Editing a minibinder against tRNA 2-thiouridine synthesizing protein A

The starting design is a helical minibinder of 68 residues, and modelling cannot say with confidence how it sits on its target, tRNA 2-thiouridine synthesizing protein A from Hyphomicrobiales.

Target sequence: MTTTKLDLTGLKCPLPALKTRKALRSVTAGDFLEVHCTDPLSVIDIPALIQETGDKVEITERSDARIVFLIEKINGAIDNSNAALPRTR

Starting design: SEEDREDWAELHRLLEANPEARALFAPFIEAYERGDEEKAQRAFYRPVREALKNPPGREAFRRVLALL

All structures here are computed, and every verdict on binding is a prediction drawn from a modelled interface rather than a measurement. Each round edits the incumbent, meaning the best design so far, and is judged against it. Edits always refer to binder residues.

1. What does Leu52Gly + Leu68Glu do to the starting design? Prediction: The pair is predicted to leave binding about the same. It removes a hydrophobic side chain from helix 3 and makes the binder's last residue acidic. Neither version has a reliable placement on the target, so no contact can be assigned to either position. The starting design remains the incumbent.

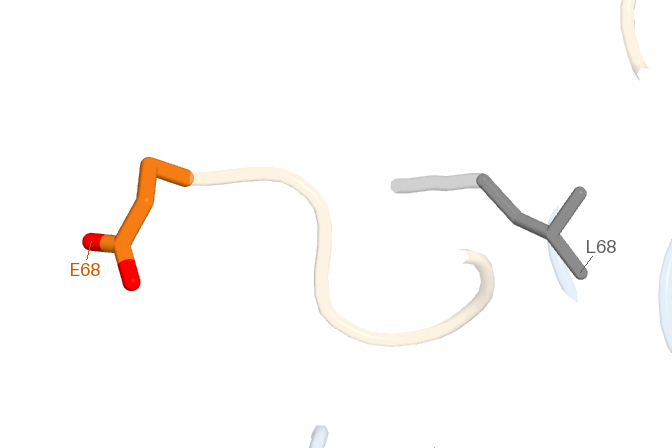
Leu68Glu, with the old binder laid onto the new pose, the old side chain gray and the new one orange; target residues, blue in close-ups, are too distant to appear here. The close-ups each come from a single predicted structure, whose polar contacts are dashed; some don't hold up in repeat predictions, and the text doesn't count them.

2. How does Phe44Lys + Leu68Phe fare? Prediction: These edits are predicted to impair binding, and both are dropped. An aromatic ring in helix 3 gives way to a flexible, charged lysine, while the terminal leucine becomes aromatic. Losing hydrophobic surface at position 44 may be costly, but neither design docks clearly enough to show it.

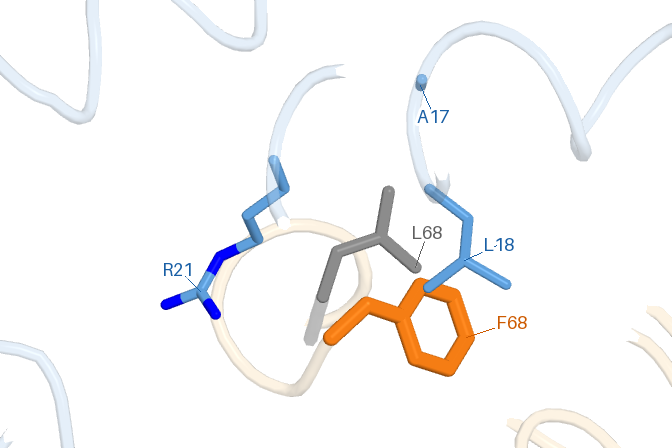
Leu68Phe, shown with target Ala17, Leu18 and Arg21.

3. What follows from Asp4Ala + Leu52Phe? Prediction: Relative to the incumbent, the combination is predicted to impair binding. Helix 1 loses a carboxylate in favor of a methyl group, and helix 3 gains a bulky ring. The binder's position stays uncertain, so contacts offer no explanation, and neither edit is kept.

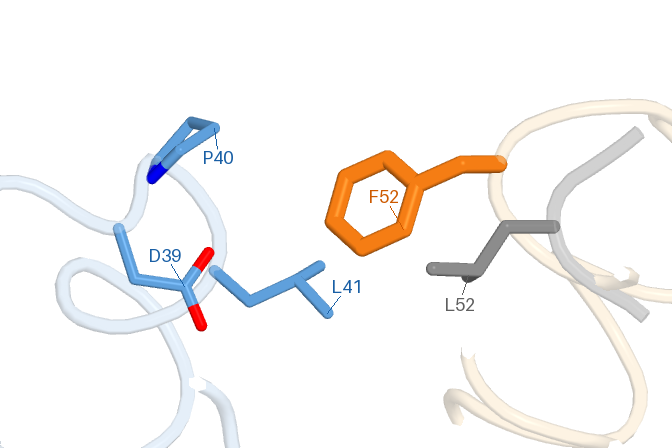
Leu52Phe with target Asp39, Pro40 and Leu41, the old binder overlaid on the new pose.

4. What is the effect of Asp7Tyr + Leu11Met, both in helix 1? Prediction: Together they are predicted to impair binding. The positions lie about a turn apart, so replacing an acid with a large aromatic and a branched side chain with an unbranched one reshapes a single face of the helix. With no dependable pose before or after, the loss cannot be traced to either edit. The incumbent stands.

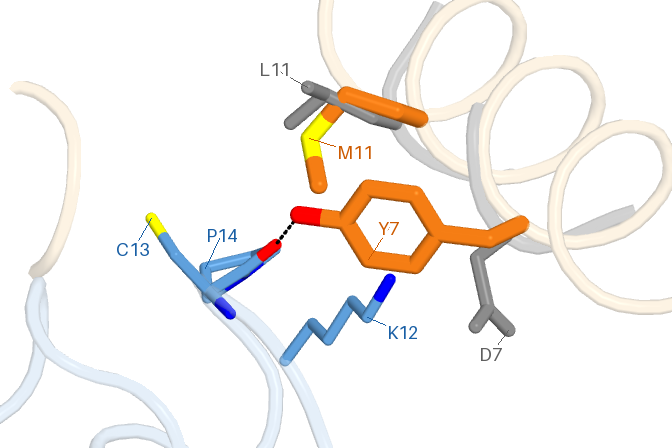
Asp7Tyr + Leu11Met with target Lys12, Cys13 and Pro14, the old binder superimposed on the new pose.

5. How does Trp8Val + Leu11Val + Leu65Ala + Leu68Tyr compare with the incumbent? Prediction: This set is predicted to impair binding and is discarded. Hydrophobic side chains shrink in helices 1 and 4, and the chain now ends in tyrosine. Such trimming could cost packing within the binder or against the target, though the unresolved docking leaves that a guess.

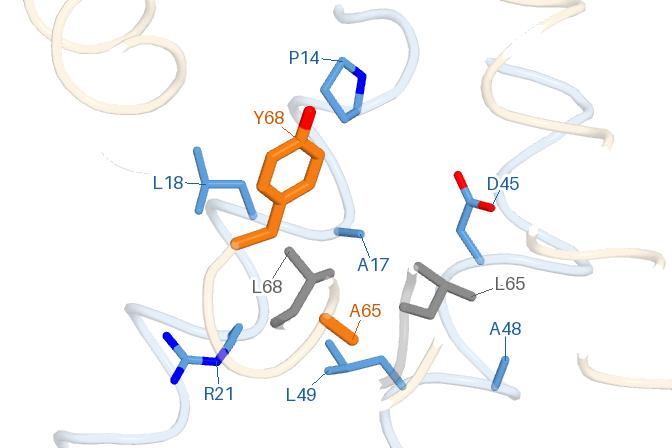
Leu65Ala + Leu68Tyr, with target residues including Pro14, Ala17, Arg21 and Ala48.

6. Where does Arg42Glu + Val64Ile leave the design? Prediction: Binding is predicted to stay much as it is. The first edit reverses a charge in helix 3, and the second adds one carbon to a branched side chain in helix 4. The binder still finds no definite seat on the target, and the edits are not carried forward.

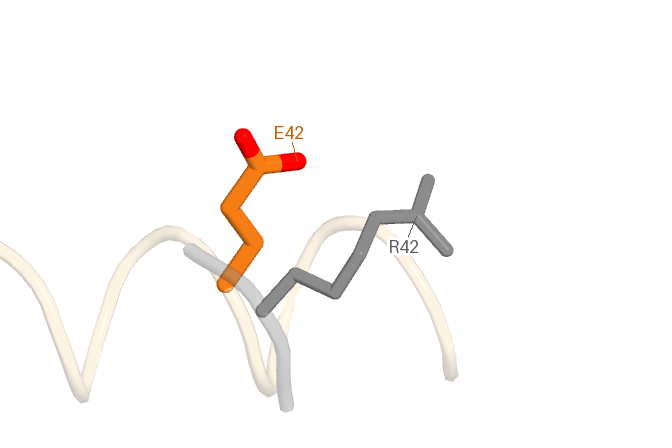
Arg42Glu, with no target residue near enough to be drawn.

7. What happens with Asp7Gln + Leu68Glu? Prediction: The pair is predicted to impair binding, so the incumbent stays. A helix 1 acid becomes a longer, neutral amide, and the final leucine becomes an acid. Leu68Glu is also part of the neutral result in round 1, which casts some suspicion on Asp7Gln. The partner edits differ, however, and no trustworthy pose supports the inference.

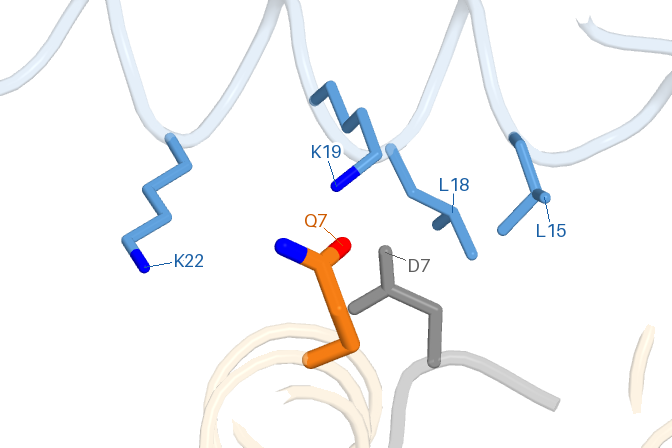
Asp7Gln, shown with target Leu15, Leu18, Lys19 and Lys22.

8. What comes of Arg49Ile + Leu52Glu, both in helix 3? Prediction: They are predicted to make little difference to binding. One position trades a charge for a hydrophobic group, and the other, a turn along, does the reverse. Since the placement remains unsettled, there is no telling whether the effects cancel or are both small. Neither edit is retained.

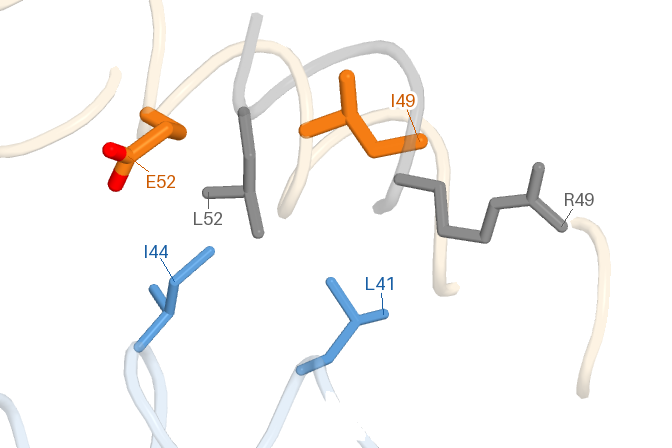
Arg49Ile + Leu52Glu, shown with target Leu41 and Ile44.

9. How does the design respond to Asp7Gln + Phe44Gln + Arg49His + Phe61Tyr? Prediction: Taken together, the edits are predicted to impair binding and are set aside. Two charged residues become largely neutral, and phenylalanines in helices 3 and 4 give way to more polar side chains. The result echoes earlier rounds that alter Asp7 or Phe44, but it isolates neither, and there are no reliable contacts to consult.

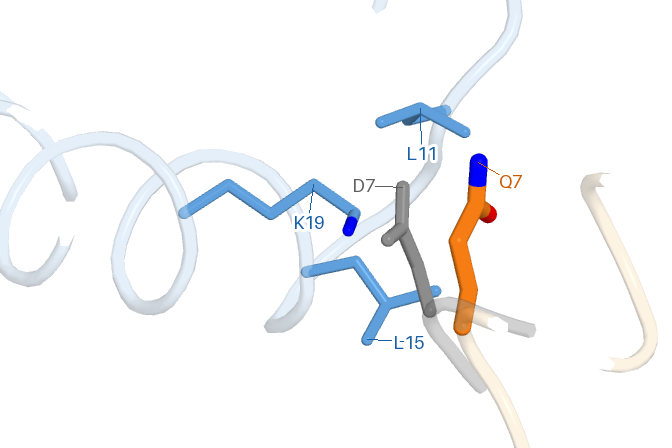
Asp7Gln with target Leu11, Leu15 and Lys19, the old binder laid over the new pose.

10. What does Asp4Asn + Asn54Thr do? Prediction: This pair is predicted to improve binding greatly. The binder now takes up a well-defined pose, in which its Asn4, in helix 1, rests against target Leu15 and hydrogen bonds to target Lys19. Binder Thr54, in a loop, makes no lasting contact with the target. A neutral amide may sit more comfortably beside a leucine than a carboxylate does, while offering a hydrogen bond that the alanine of round 3 cannot. An indirect effect of the loop edit is also possible, so neither gets sole credit. Both pass into the new incumbent.

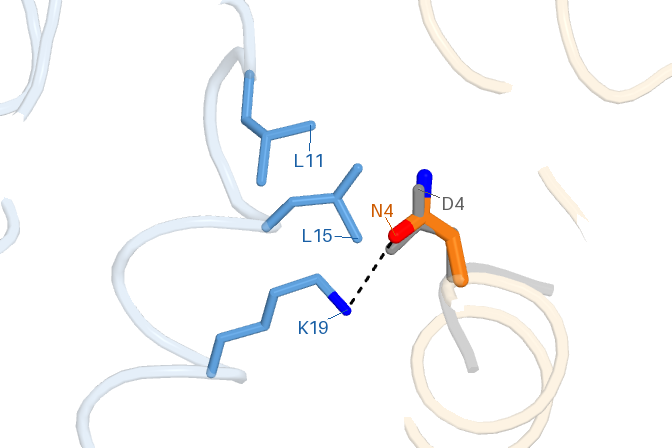
Asp4Asn, shown with target Leu11, Leu15 and Lys19.

11. What is the outcome of Ala17Gly + Pro47Leu? Prediction: The edits are predicted to improve binding by a wide margin, and both are kept. Neither position, in helix 1 and helix 3 respectively, steadily touches the target before or after. Elsewhere, binder Leu68 gains packing against target Ala17 and loses a backbone hydrogen bond to target Arg21. Binder Glu3 loses a backbone hydrogen bond to target Lys19, and binder Gln41 no longer bonds to the backbone of target Cys13. These shifts do not readily explain the gain. Proline lacks the amide hydrogen that helical bonding needs, so replacing it may regularize helix 3, although the glycine could also change how the helices settle.

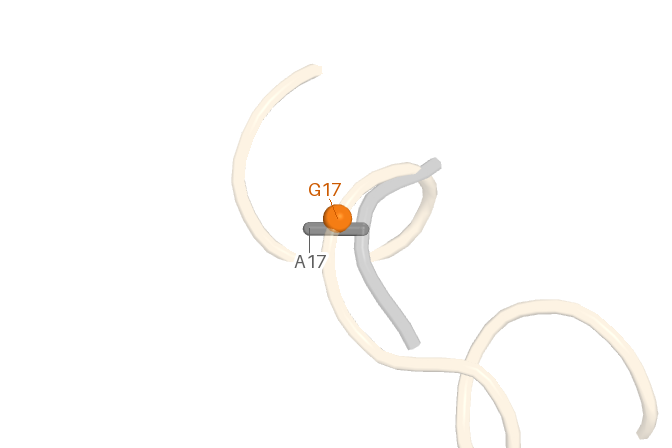
Ala17Gly, with no target residue within drawing range.

12. How does Glu3Ala + Ala66Glu turn out? Prediction: It is predicted to impair binding severely. In the incumbent, Glu3 in helix 1 only grazes target Lys19, while Ala66 in helix 4 lies against target Glu52. After the edits, the binder no longer has a clear placement. A plausible cause is that the larger, acidic Glu66 crowds and repels the target's glutamate, though losing an acid near the target's lysine may contribute. The round 11 design remains the incumbent.

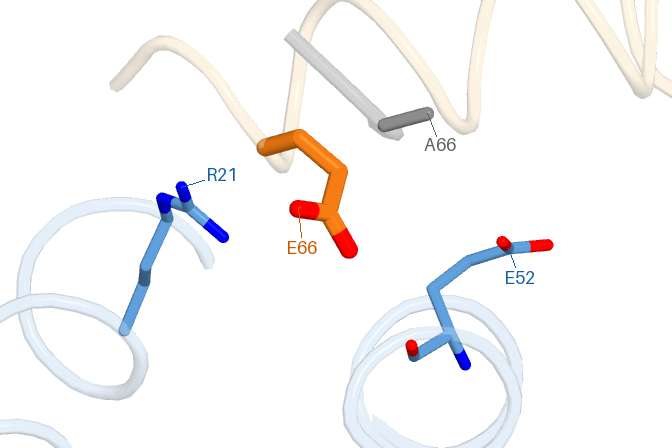
Ala66Glu, shown with target Arg21 and Glu52.

13. What results from Leu11Val + His12Phe + Glu16Lys + Arg49Leu? Prediction: As a group, they are predicted to improve binding, and all four join the incumbent. In helix 1, Val11 keeps the leucine's contact with target Pro14, while positions 12 and 16 have no persistent target contact in either form. In helix 3, Leu49 meets target Leu41 as the arginine did, and a nonpolar side chain may be the better partner there. Binder Leu68 gains contact with target Pro14, while packing is lost between binder Asp7 and target Lys19, binder Leu65 and target Ala48, and binder Ala66 and target Glu52. No single edit can be credited. In other combinations on the starting design, neither Val11 in round 5 nor the hydrophobic Ile49 in round 8 comes with a gain, so context probably matters.

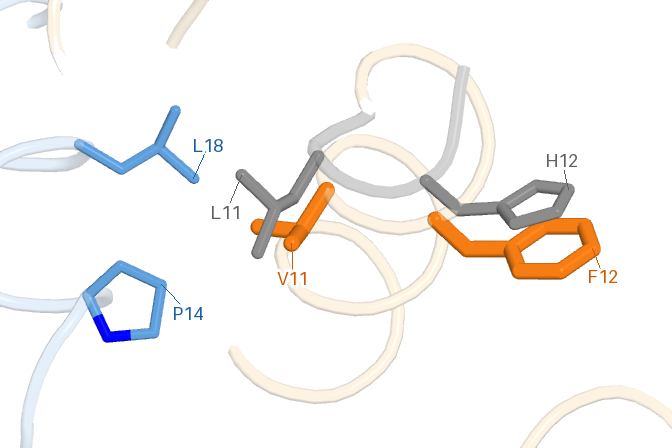
Leu11Val + His12Phe, shown with target Pro14 and Leu18.

14. How does Asp7Glu + Tyr45Arg + Leu49Phe + Arg62Val perform? Prediction: The set is predicted to impair binding sharply and is not adopted. In helix 3, Tyr45 lies against target Lys12, Cys13, Asp39 and Leu41 and hydrogen bonds to that aspartate. Arg45 forms a salt bridge with target Asp39 and still reaches target Lys12 and Leu41, but gives up the rest of the packing. Binder Phe49 stays on target Leu41. In helix 1, Glu7 keeps the salt bridges to target Lys19 and Lys22 and extends its packing from target Leu18 to Leu15 and Lys19. In helix 4, Val62 touches target Ala48, where the arginine had no stable contact. Losing the tyrosine's broad ring may be the main cost, or the larger side chains at 7 and 49 may fit poorly. Added contacts alone do not ensure better predicted binding.

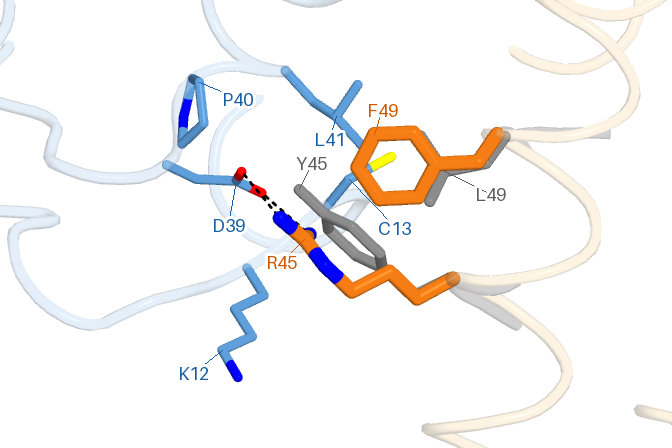
Tyr45Arg + Leu49Phe, shown with target Lys12, Cys13, Asp39, Pro40 and Leu41.

15. What does Glu10Tyr + Leu52Gln bring? Prediction: Binding is predicted to be essentially unchanged, and the incumbent is retained. In helix 1, Glu10 forms a salt bridge with target Lys22, whereas Tyr10 leans on target Leu18. In helix 3, Gln52 contacts target Ile44 just as the leucine does. Binder Asp7 also picks up target Leu15, and binder Leu68 picks up target Leu18. The new packing may roughly repay the lost charge pairing.

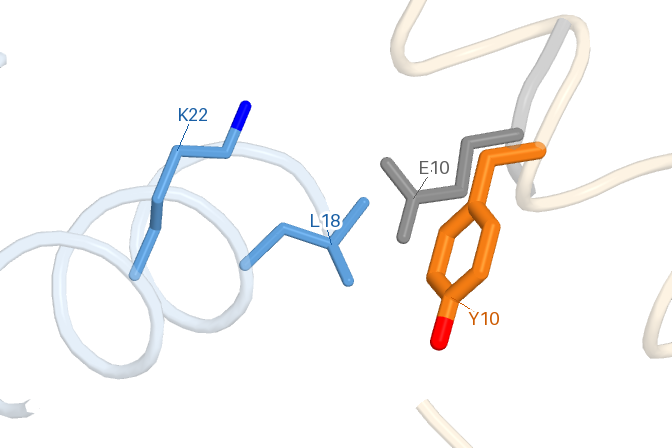
Glu10Tyr, shown with target Leu18 and Lys22.

16. What is the effect of Glu3Asp + Trp8Tyr + Leu52Glu + Thr54Tyr? Prediction: These edits are predicted to impair binding heavily, and none is kept. Each position retains its partners. Binder Asp3 still just brushes target Lys19, binder Tyr8 takes the tryptophan's place on target Pro14 and Leu15, binder Glu52 lies on target Ile44, and loop position 54 still has no steady contact. Binder Asp7 and Arg62 even gain packing on target Leu15 and Ile44 respectively, so the contacts do not account for the loss. The smaller, more polar ring at position 8 may cover its hydrophobic patch less well, in keeping with round 5. A charge beside the target's isoleucine could also hurt, although Leu52Glu is part of a neutral result in round 8, before there is a defined pose.

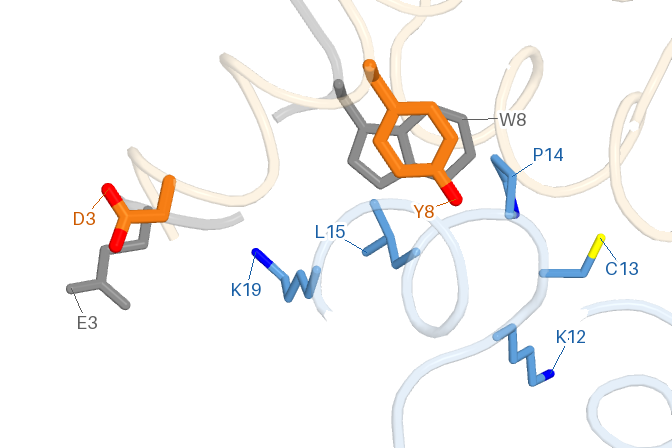
Glu3Asp + Trp8Tyr, with target residues including Pro14, Leu15 and Lys19.

The best design overall is the incumbent from round 13, which carries Asp4Asn + Leu11Val + His12Phe + Glu16Lys + Ala17Gly + Pro47Leu + Arg49Leu + Asn54Thr. Its interface is modelled with confidence, and it is predicted to bind far better than the starting design.

Final design: SEENREDWAEVFRLLKGNPEARALFAPFIEAYERGDEEKAQRAFYRLVLEALKTPPGREAFRRVLALL

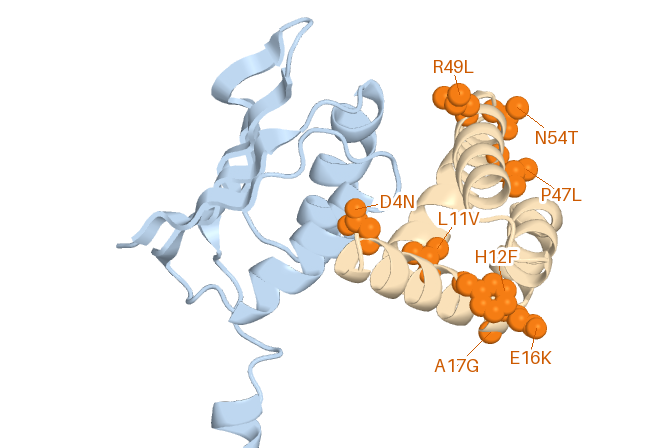
The whole final complex, with the target pale blue, the binder pale orange and the side chains that differ from the start as orange spheres.

For this target, the predictions favor hydrophobic packing bordered by matched polar groups. On binder helix 1, that means a large aromatic, Trp8, over target Pro14 and Leu15, with the compact Val11 also on the proline. It also means a neutral amide, Asn4, by target Leu15 and Lys19, and acids facing the target's lysines: binder Asp7 pairs with Lys19 and Lys22, and binder Glu10 with Lys22.

On helix 3, the predictions favor aromatic and aliphatic side chains. Binder Phe44 covers target Cys13 and Pro14, and binder Tyr45 combines broad packing with a hydrogen bond to target Asp39. Binder Val48 meets target Cys13 and Leu41, while binder Leu49 and Leu52 meet target Leu41 and Ile44 respectively. Toward the end of the chain, binder Phe61 rests on target Cys13 and Asp45, binder Leu65 makes a backbone hydrogen bond to target Arg21, and binder Leu68 lies on target Pro14.

Binder positions 10 and 52 appear to allow some variation, and Gly17 and Leu47 are favored as a pair despite having no steady target contact. The predictions argue against shrinking Trp8, replacing Asp7, swapping the rings at 44 or 45 for polar or charged chains, and placing an acid at binder position 66 near target Glu52. Each of these cautions is an inference from edits made in combination.